Interface edits in a minibinder against methyltransferase type 11

The target is methyltransferase type 11 from a Rhodospirillaceae bacterium.

Target sequence: MKLNIGGATPATGWKTMHPSDTVEADYKGDFGDLGQFEDGSVDTIYSCHLLQRLGYKEEMPQALGECLRVLKPGGELMVSVPDMAALCVLFVHEKITPDHQWHLMRILFGGEVDDDDYNATGFTADFLGSFLSEAGFEDIKCVEDFGLFEDASLEKLNNIPVSLNMKAAKPA

Starting binder sequence: SDEPLVMSKGSSGDMTIDDLLAQMARLVEEAENAESLSDRQFLKAQARYTKIQIESKGPQTPGQEATLARLDAEVNAVQ

In silico complex, binder last:
Amino acid sequence: MKLNIGGATPATGWKTMHPSDTVEADYKGDFGDLGQFEDGSVDTIYSCHLLQRLGYKEEMPQALGECLRVLKPGGELMVSVPDMAALCVLFVHEKITPDHQWHLMRILFGGEVDDDDYNATGFTADFLGSFLSEAGFEDIKCVEDFGLFEDASLEKLNNIPVSLNMKAAKPA
Amino acid sequence: SDEPLVMSKGSSGDMTIDDLLAQMARLVEEAENAESLSDRQFLKAQARYTKIQIESKGPQTPGQEATLARLDAEVNAVQ
């Protein structure tokens, strides 16, 4: 099973998981609700612009530990989150417009699209890599794209991505 | 450049590791010669993203690895 957490777009070979009762998805919940899955039952996890909503002290380690548990040995976690380092460089660029700054602010802090669209954690590659490593993931790397979905993970301002795209593997 | 920043979506397409190494080298040189802090930081960010694009293409030859390591060190040395 390939699991898209926070996505609602159907895709061949993928199951969707979404916390809202008003969104049609294969499973109900978010990163806090992986207890419904058995150990080693998931081949791949993808999530775009959801993980950053978790608090870094407790929610983040707990969620990543559950991602590791439900993944098969050698299974992959692929996440896209706002890239705080890139956003800061872009935000203070002397040629930036107020409209672009507003857009970057919404990416960094959340867009208030719903009551839960607030970001609690800002990421750099080092921050996210450390969370993944401490949870027990290996082969942690940044990627340009995942080749999976046309979503916010591909957005750029002047060829600088606004998203940090990382993948990691459960040990074999 | 006086051009405004432009939003886009997409991925690198058909560029090879060698194409991207050449791009990274150009960005590093431009960053070393940039007069404003804002342009320097911007060019450094573009160079660091080019490194990610290279690493996303797959395995590198030893010569490509050596070139990438040198360019990465040069990016980090730009003040």

All structures and binding changes come from computational modelling rather than measurement.

The first trial evaluates p.Tyr49Leu, and the result is a looser predicted binder than the starting design. Tyr49, on the binder's second helix, lies against target Lys156 and Pro161. The variant cannot be placed reliably, but a branched leucine may cover this surface less well than a flat ring.

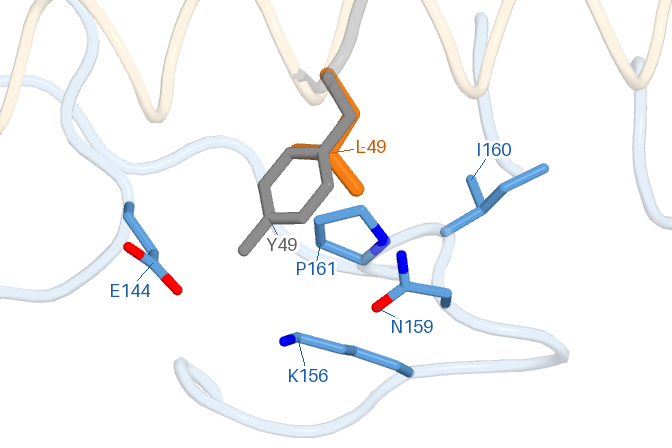
The p.Tyr49Leu variant is overlaid on the earlier pose near target Lys156 and Pro161, with the old side chain gray, the new one orange and target residues blue. In every panel, a dashed line is a polar contact in that particular model; the description keeps to bonds found in a majority of the models.

Against the target, p.Leu5Phe/p.Phe42Leu is predicted to perform far better than the starting design, and it becomes the working design. In the binder's N-terminal loop, Phe5 keeps leucine's contacts with target His93, Ile96, Leu157 and Asn158 and adds Leu90 and Lys95. On the second helix, Leu42 gives up target Leu90 and Asn158, keeps His93 and Ile160, and gains Val89. This shared, partly hydrophobic patch may accept a ring more readily from the loop, although neither edit is isolated.

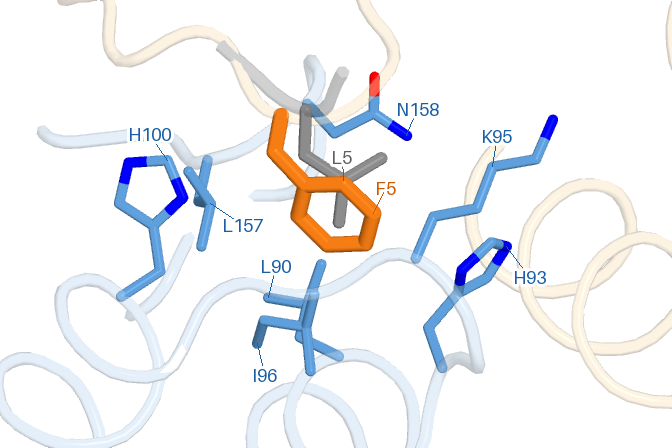
The p.Leu5Phe edit is shown with target Leu90, His93, Ile96 and Leu157.

Provided p.Leu42Phe/p.Ile52Arg is present, the binder's hold is expected to loosen greatly. The ring returns to position 42, while a long, charged arginine replaces the isoleucine resting on target Cys142 and Val143. Crowding near binder Phe5 or a poorly accommodated charge could be responsible, but no dependable structure emerges to distinguish them.

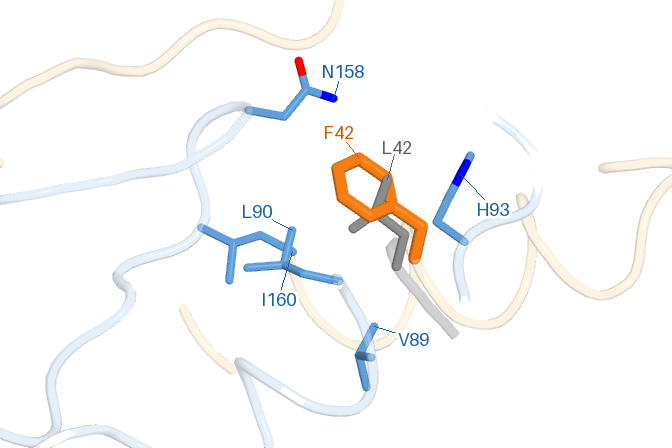
The p.Leu42Phe edit is shown with target Val89, Leu90, His93 and Ile160.

With p.Gln41Tyr/p.Gln46Leu/p.Tyr49Trp/p.Ile52Val in place, predicted binding is weaker than for the working design. Along the second helix, Tyr41 meets target Val89 more fully, Trp49 adds target Glu144, and Val52 retains isoleucine's partners. However, Leu46 cannot form glutamine's hydrogen bond to the target Asn158 backbone, and binder Gly10 loses its backbone bond with target Leu154. The added packing apparently does not repay these losses.

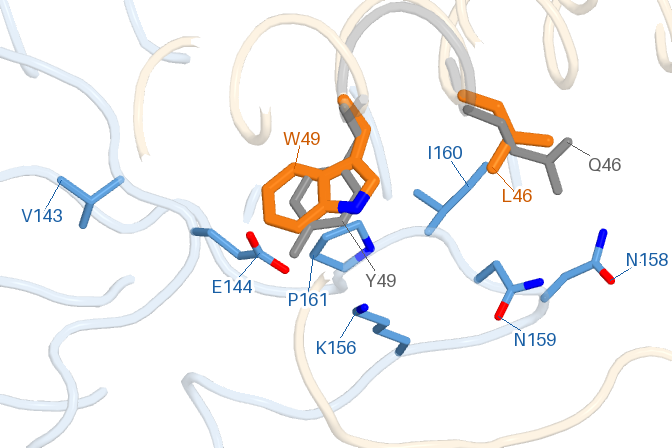
The p.Tyr49Trp and p.Gln46Leu edits are shown with target Glu144, Asn158, Ile160 and Pro161.

The next trial evaluates p.Phe5Leu/p.Ser11His/p.Leu42Ser/p.Tyr49Arg, giving a far looser predicted binder. Its placement is uncertain. Shrinking binder positions 5 and 42 plausibly strips nonpolar cover from around target His93, though the bulkier residue beside target Glu144 or the new positive charge near target Lys156 could also contribute.

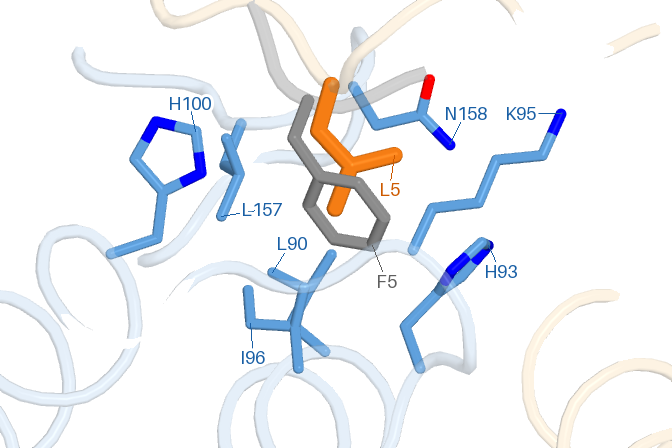
The p.Phe5Leu edit is shown with target Leu90, His93, Ile96 and Leu157.

The p.Tyr49His variant is predicted to perform on par with the working design and is not carried forward. Histidine keeps the contact with target Pro161 but loses Lys156. Given the earlier leucine result, a flat ring against the proline seems to matter more than reaching the lysine.

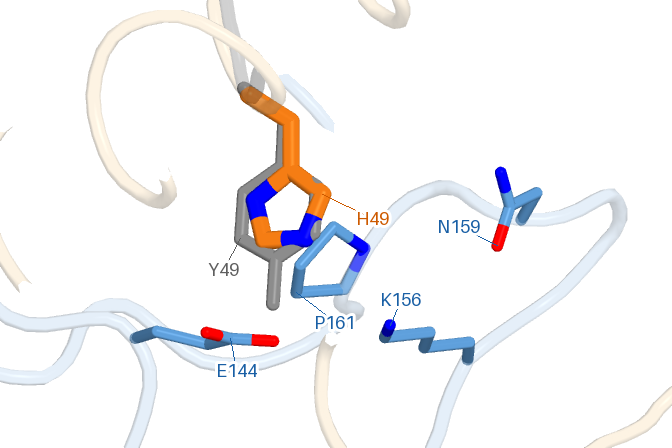
The p.Tyr49His edit is shown with target Lys156 and Pro161.

When p.Val6His/p.Asp39Met/p.Gln46Val/p.Ser56Phe is present, the modelled hold loosens sharply. In the working design, Asp39, Gln46 and Ser56 hydrogen-bond to target His93, the Asn158 backbone and the Glu144 backbone, respectively, while binder Val6 pairs with target Asn158 through its backbone. The variant has no trustworthy bound structure, but its nonpolar helix replacements cannot make those side-chain bonds, which may unseat the helix.

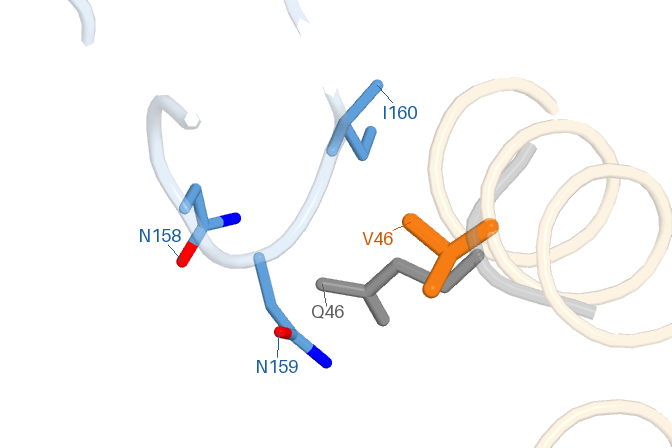
The p.Gln46Val edit is overlaid on the earlier pose beside target Asn158, Asn159 and Ile160.

With p.Phe5Met/p.Ser36Ile/p.Asp39Asn/p.Gln46Trp in place, computed binding is far weaker. The edits remove the binder's Phe5 ring and the Ser36 hydroxyl that bonds to target Glu94, neutralize a partner of target His93, and put a bulky indole where glutamine bonds to target Asn158. The new contacts are unresolved, so the loss cannot be apportioned.

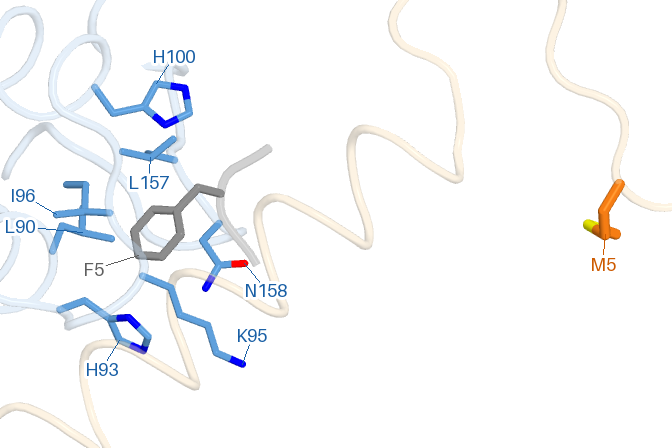
The p.Phe5Met edit is overlaid on the earlier pose among target Leu90, His93, Ile96 and Leu157.

Evaluating p.Tyr49Met/p.Ile52Tyr yields a much looser predicted binder. A flexible chain replaces the ring over target Pro161, and a large ring replaces the compact isoleucine at target Cys142 and Val143. Either change in shape could disturb the helix's fit, but the model does not settle on a binding arrangement.

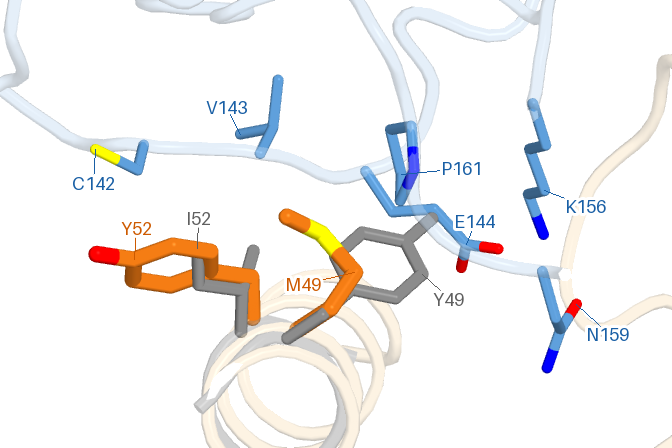
The p.Tyr49Met and p.Ile52Tyr edits are shown with target Cys142, Val143 and Pro161.

Against the target, p.Met7Trp is predicted to perform better, and it joins the working design. Met7, on the binder's strand, touches target His103, Glu155 and Leu157. Tryptophan keeps His103 and Leu157, gives up Glu155, and reaches His100, Lys156 and Val162, while binder Lys9 gains target Asp151. The broad indole probably fills the space between the target's helix and strand more completely.

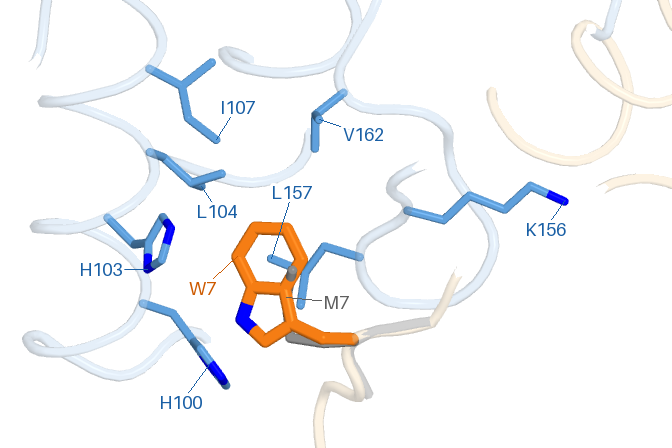
The p.Met7Trp edit is shown with target His100, His103, Leu157 and Val162.

Provided p.Phe5Leu/p.Trp7Met/p.Lys9Ser/p.Gln23Lys is present, the hold is expected to loosen greatly. Binder Leu5 loses target Leu90, and Met7 loses target His103, Lys156 and Val162. On the strand, Ser9 trades lysine's packing for a hydrogen bond to the target Leu154 backbone, while Lys23, on the first helix, only grazes target Asn159. Removing both aromatic side chains is the likeliest cause.

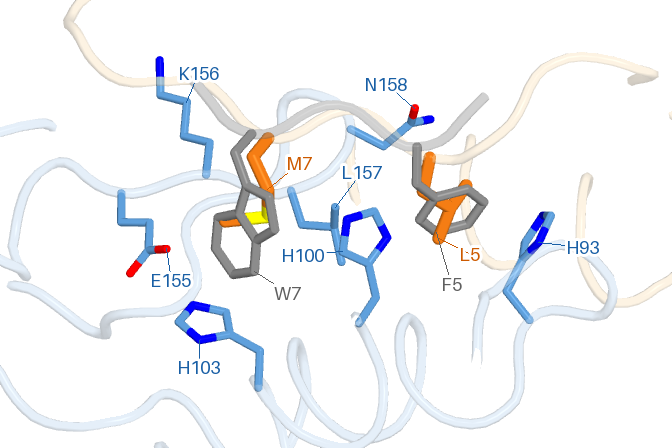
The p.Phe5Leu and p.Trp7Met edits are shown with target His93, His100, His103 and Leu157.

With p.Trp7Tyr/p.Leu42Phe in place, predicted binding is far weaker. Binder Tyr7 retains target His100, His103 and Leu157 but misses Lys156 and Val162. Binder Phe42 adds target Leu90 and Asn158, yet binder Lys9 and Ser36 lose target Asp151 and Glu94, respectively. Broader contact at position 42 evidently does not ensure a better interface.

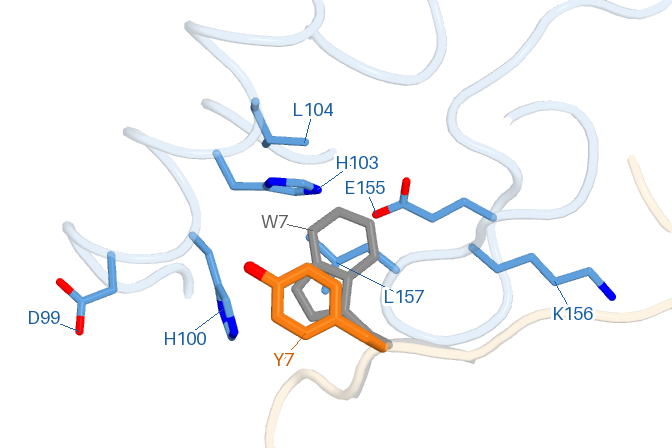
The p.Trp7Tyr edit is shown with target His100, His103 and Leu157.

The following trial evaluates p.Ser12Arg, and the result is a looser predicted binder. In the loop after the binder's strand, Ser12 hydrogen-bonds to target Glu144 through both backbone and side chain. Arginine merely brushes that glutamate despite its complementary charge. Binder Tyr49 gains hydrogen bonds to target Glu144 and Lys156, but these seem not to replace serine's close fit.

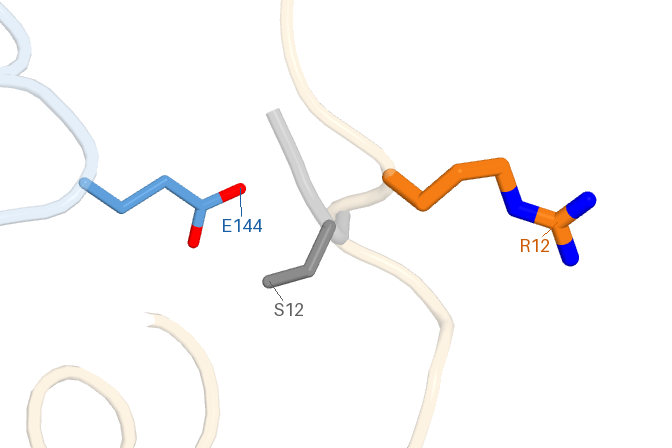
The p.Ser12Arg edit is shown with target Glu144.

The p.Ser8Lys/p.Ser11Arg variant is predicted to perform worse than the working design. Binder Lys8 preserves the backbone pairing with target Lys156. In the loop, Arg11 leaves target Glu144, touches Leu154 and forms salt bridges with Asp145 and Glu150. These apparently favorable contacts do not explain the loss.

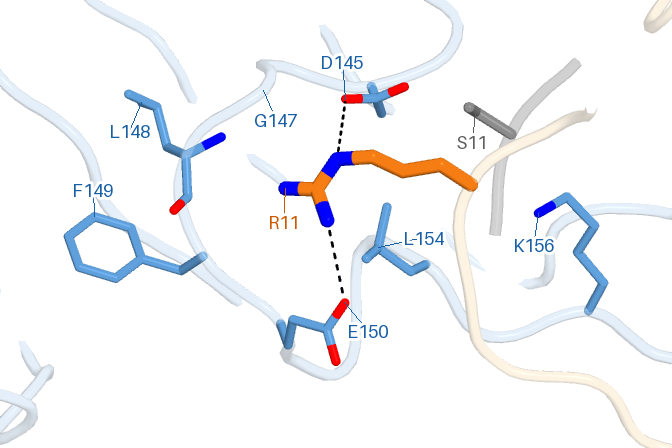
The p.Ser11Arg edit is shown with target Asp145, Glu150 and Leu154.

When p.Trp7Tyr/p.Ser38Leu is present, the modelled hold becomes far looser. Binder Tyr7 again misses target Lys156 and Val162. Near the start of the second helix, Leu38 spreads across target Val92, His93 and Glu94 but forfeits serine's hydrogen bond to the Glu94 backbone. The recurring loss casts suspicion on Tyr7, although it is not tested alone.

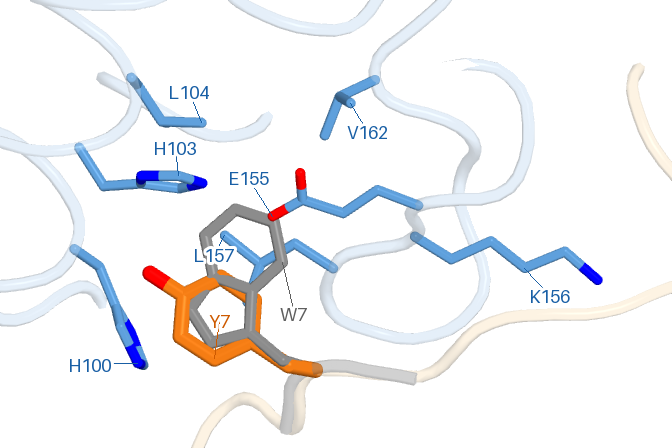
The p.Trp7Tyr edit is shown with target His100, His103, Lys156 and Val162.

With p.Lys9Tyr in place, computed binding is about the same, and the working design keeps lysine. Tyrosine still lies along target Leu154 and Glu155, and exchanges packing against Asp151 for a hydrogen bond to its backbone. A positive charge thus appears dispensable here despite the acidic surroundings.

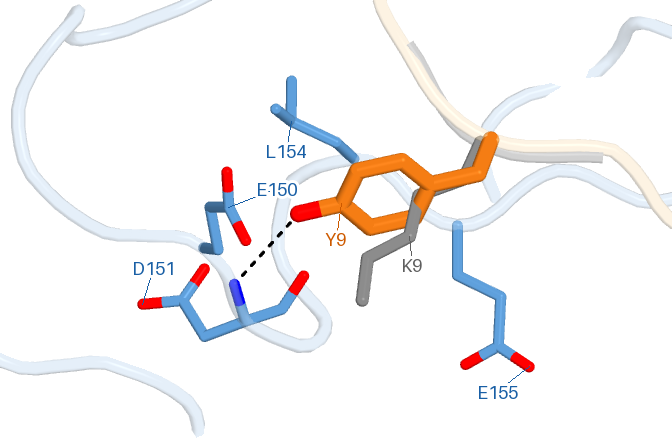
The p.Lys9Tyr edit is shown with target Asp151, Leu154 and Glu155.

Evaluating p.Val6Gln/p.Lys9Phe/p.Leu37Trp/p.Tyr49His yields a tighter predicted binder, which becomes the working design. Binder Gln6 maintains the backbone bond with target Asn158, and Phe9 exchanges target Asp151 for Glu150 while keeping Leu154 and Glu155. On the second helix, Trp37 skims target Val92, and His49 retains only target Pro161. Binder Gln41 and Ala45 also gain contact with target Val89 and Ile160, respectively. The benefit may come from several small adjustments, and no single edit can be credited.

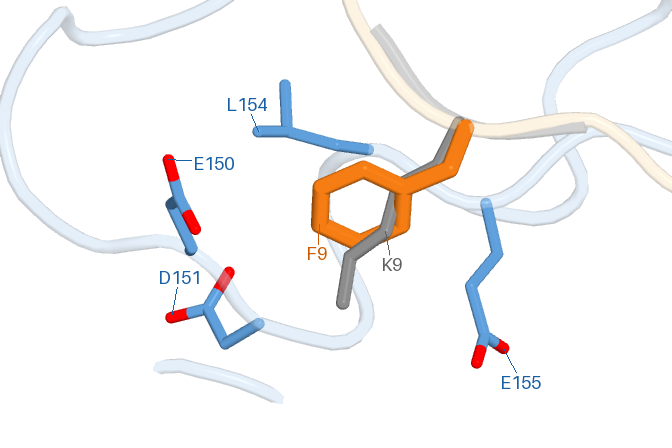
The p.Lys9Phe edit is shown with target Glu150, Asp151, Leu154 and Glu155.

Provided p.Ser8Glu/p.Gly10Ile/p.Asp39Tyr/p.Ser56Tyr is present, the hold is expected to loosen greatly. In the working design, Ser8 and Gly10 pair with the backbones of target Lys156 and Leu154, while binder Asp39 and Ser56 hydrogen-bond to target His93 and Glu144. The variant cannot be positioned with confidence. A branched residue replacing glycine may distort the pairing, and the tyrosines may be too long to preserve the helix's bonds.

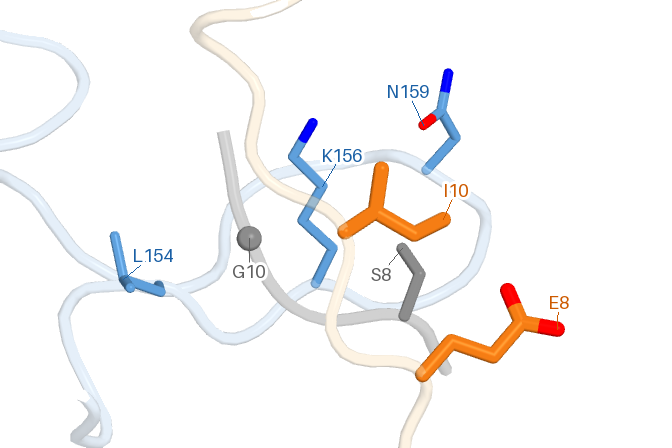
The p.Gly10Ile and p.Ser8Glu edits are shown with target Leu154, Lys156 and Asn159.

The best design overall carries p.Leu5Phe/p.Val6Gln/p.Met7Trp/p.Lys9Phe/p.Leu37Trp/p.Phe42Leu/p.Tyr49His. Its interface is modelled with confidence, and it is predicted to bind far better than the starting design.

Final binder sequence: SDEPFQWSFGSSGDMTIDDLLAQMARLVEEAENAESWSDRQLLKAQARHTKIQIESKGPQTPGQEATLARLDAEVNAVQ

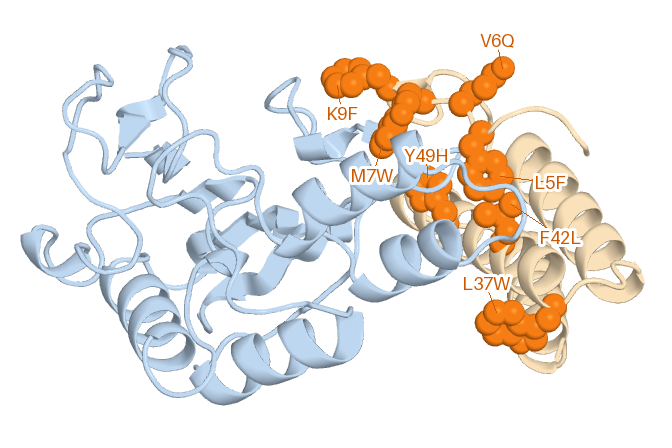
The final complex shows the target in pale blue and the binder in pale orange, with side chains that differ from the start as orange spheres.

The predictions favor a binder whose backbone at positions 6, 8 and 10 pairs with target Asn158, Lys156 and Leu154, with aromatic side chains in between and alongside. Tryptophan at binder position 7, reaching target His100, His103 and Val162, has the clearest individual support. Phenylalanine at 5 together with leucine at 42 suits the patch around target His93. Binder position 49 favors tyrosine or histidine against target Pro161, position 12 favors a small hydrogen-bonding serine at target Glu144, and position 9 accepts lysine or a ring.

Evidence from combined edits, which is less certain, also favors keeping binder Gly10, a compact hydrophobic Ile52, and the hydrogen-bonding Asp39, Gln46 and Ser56. The predictions disfavor shrinking the rings at 5 and 7, replacing the helix's polar contacts with hydrophobic bulk, and placing arginine in the loop merely because the facing target surface is acidic.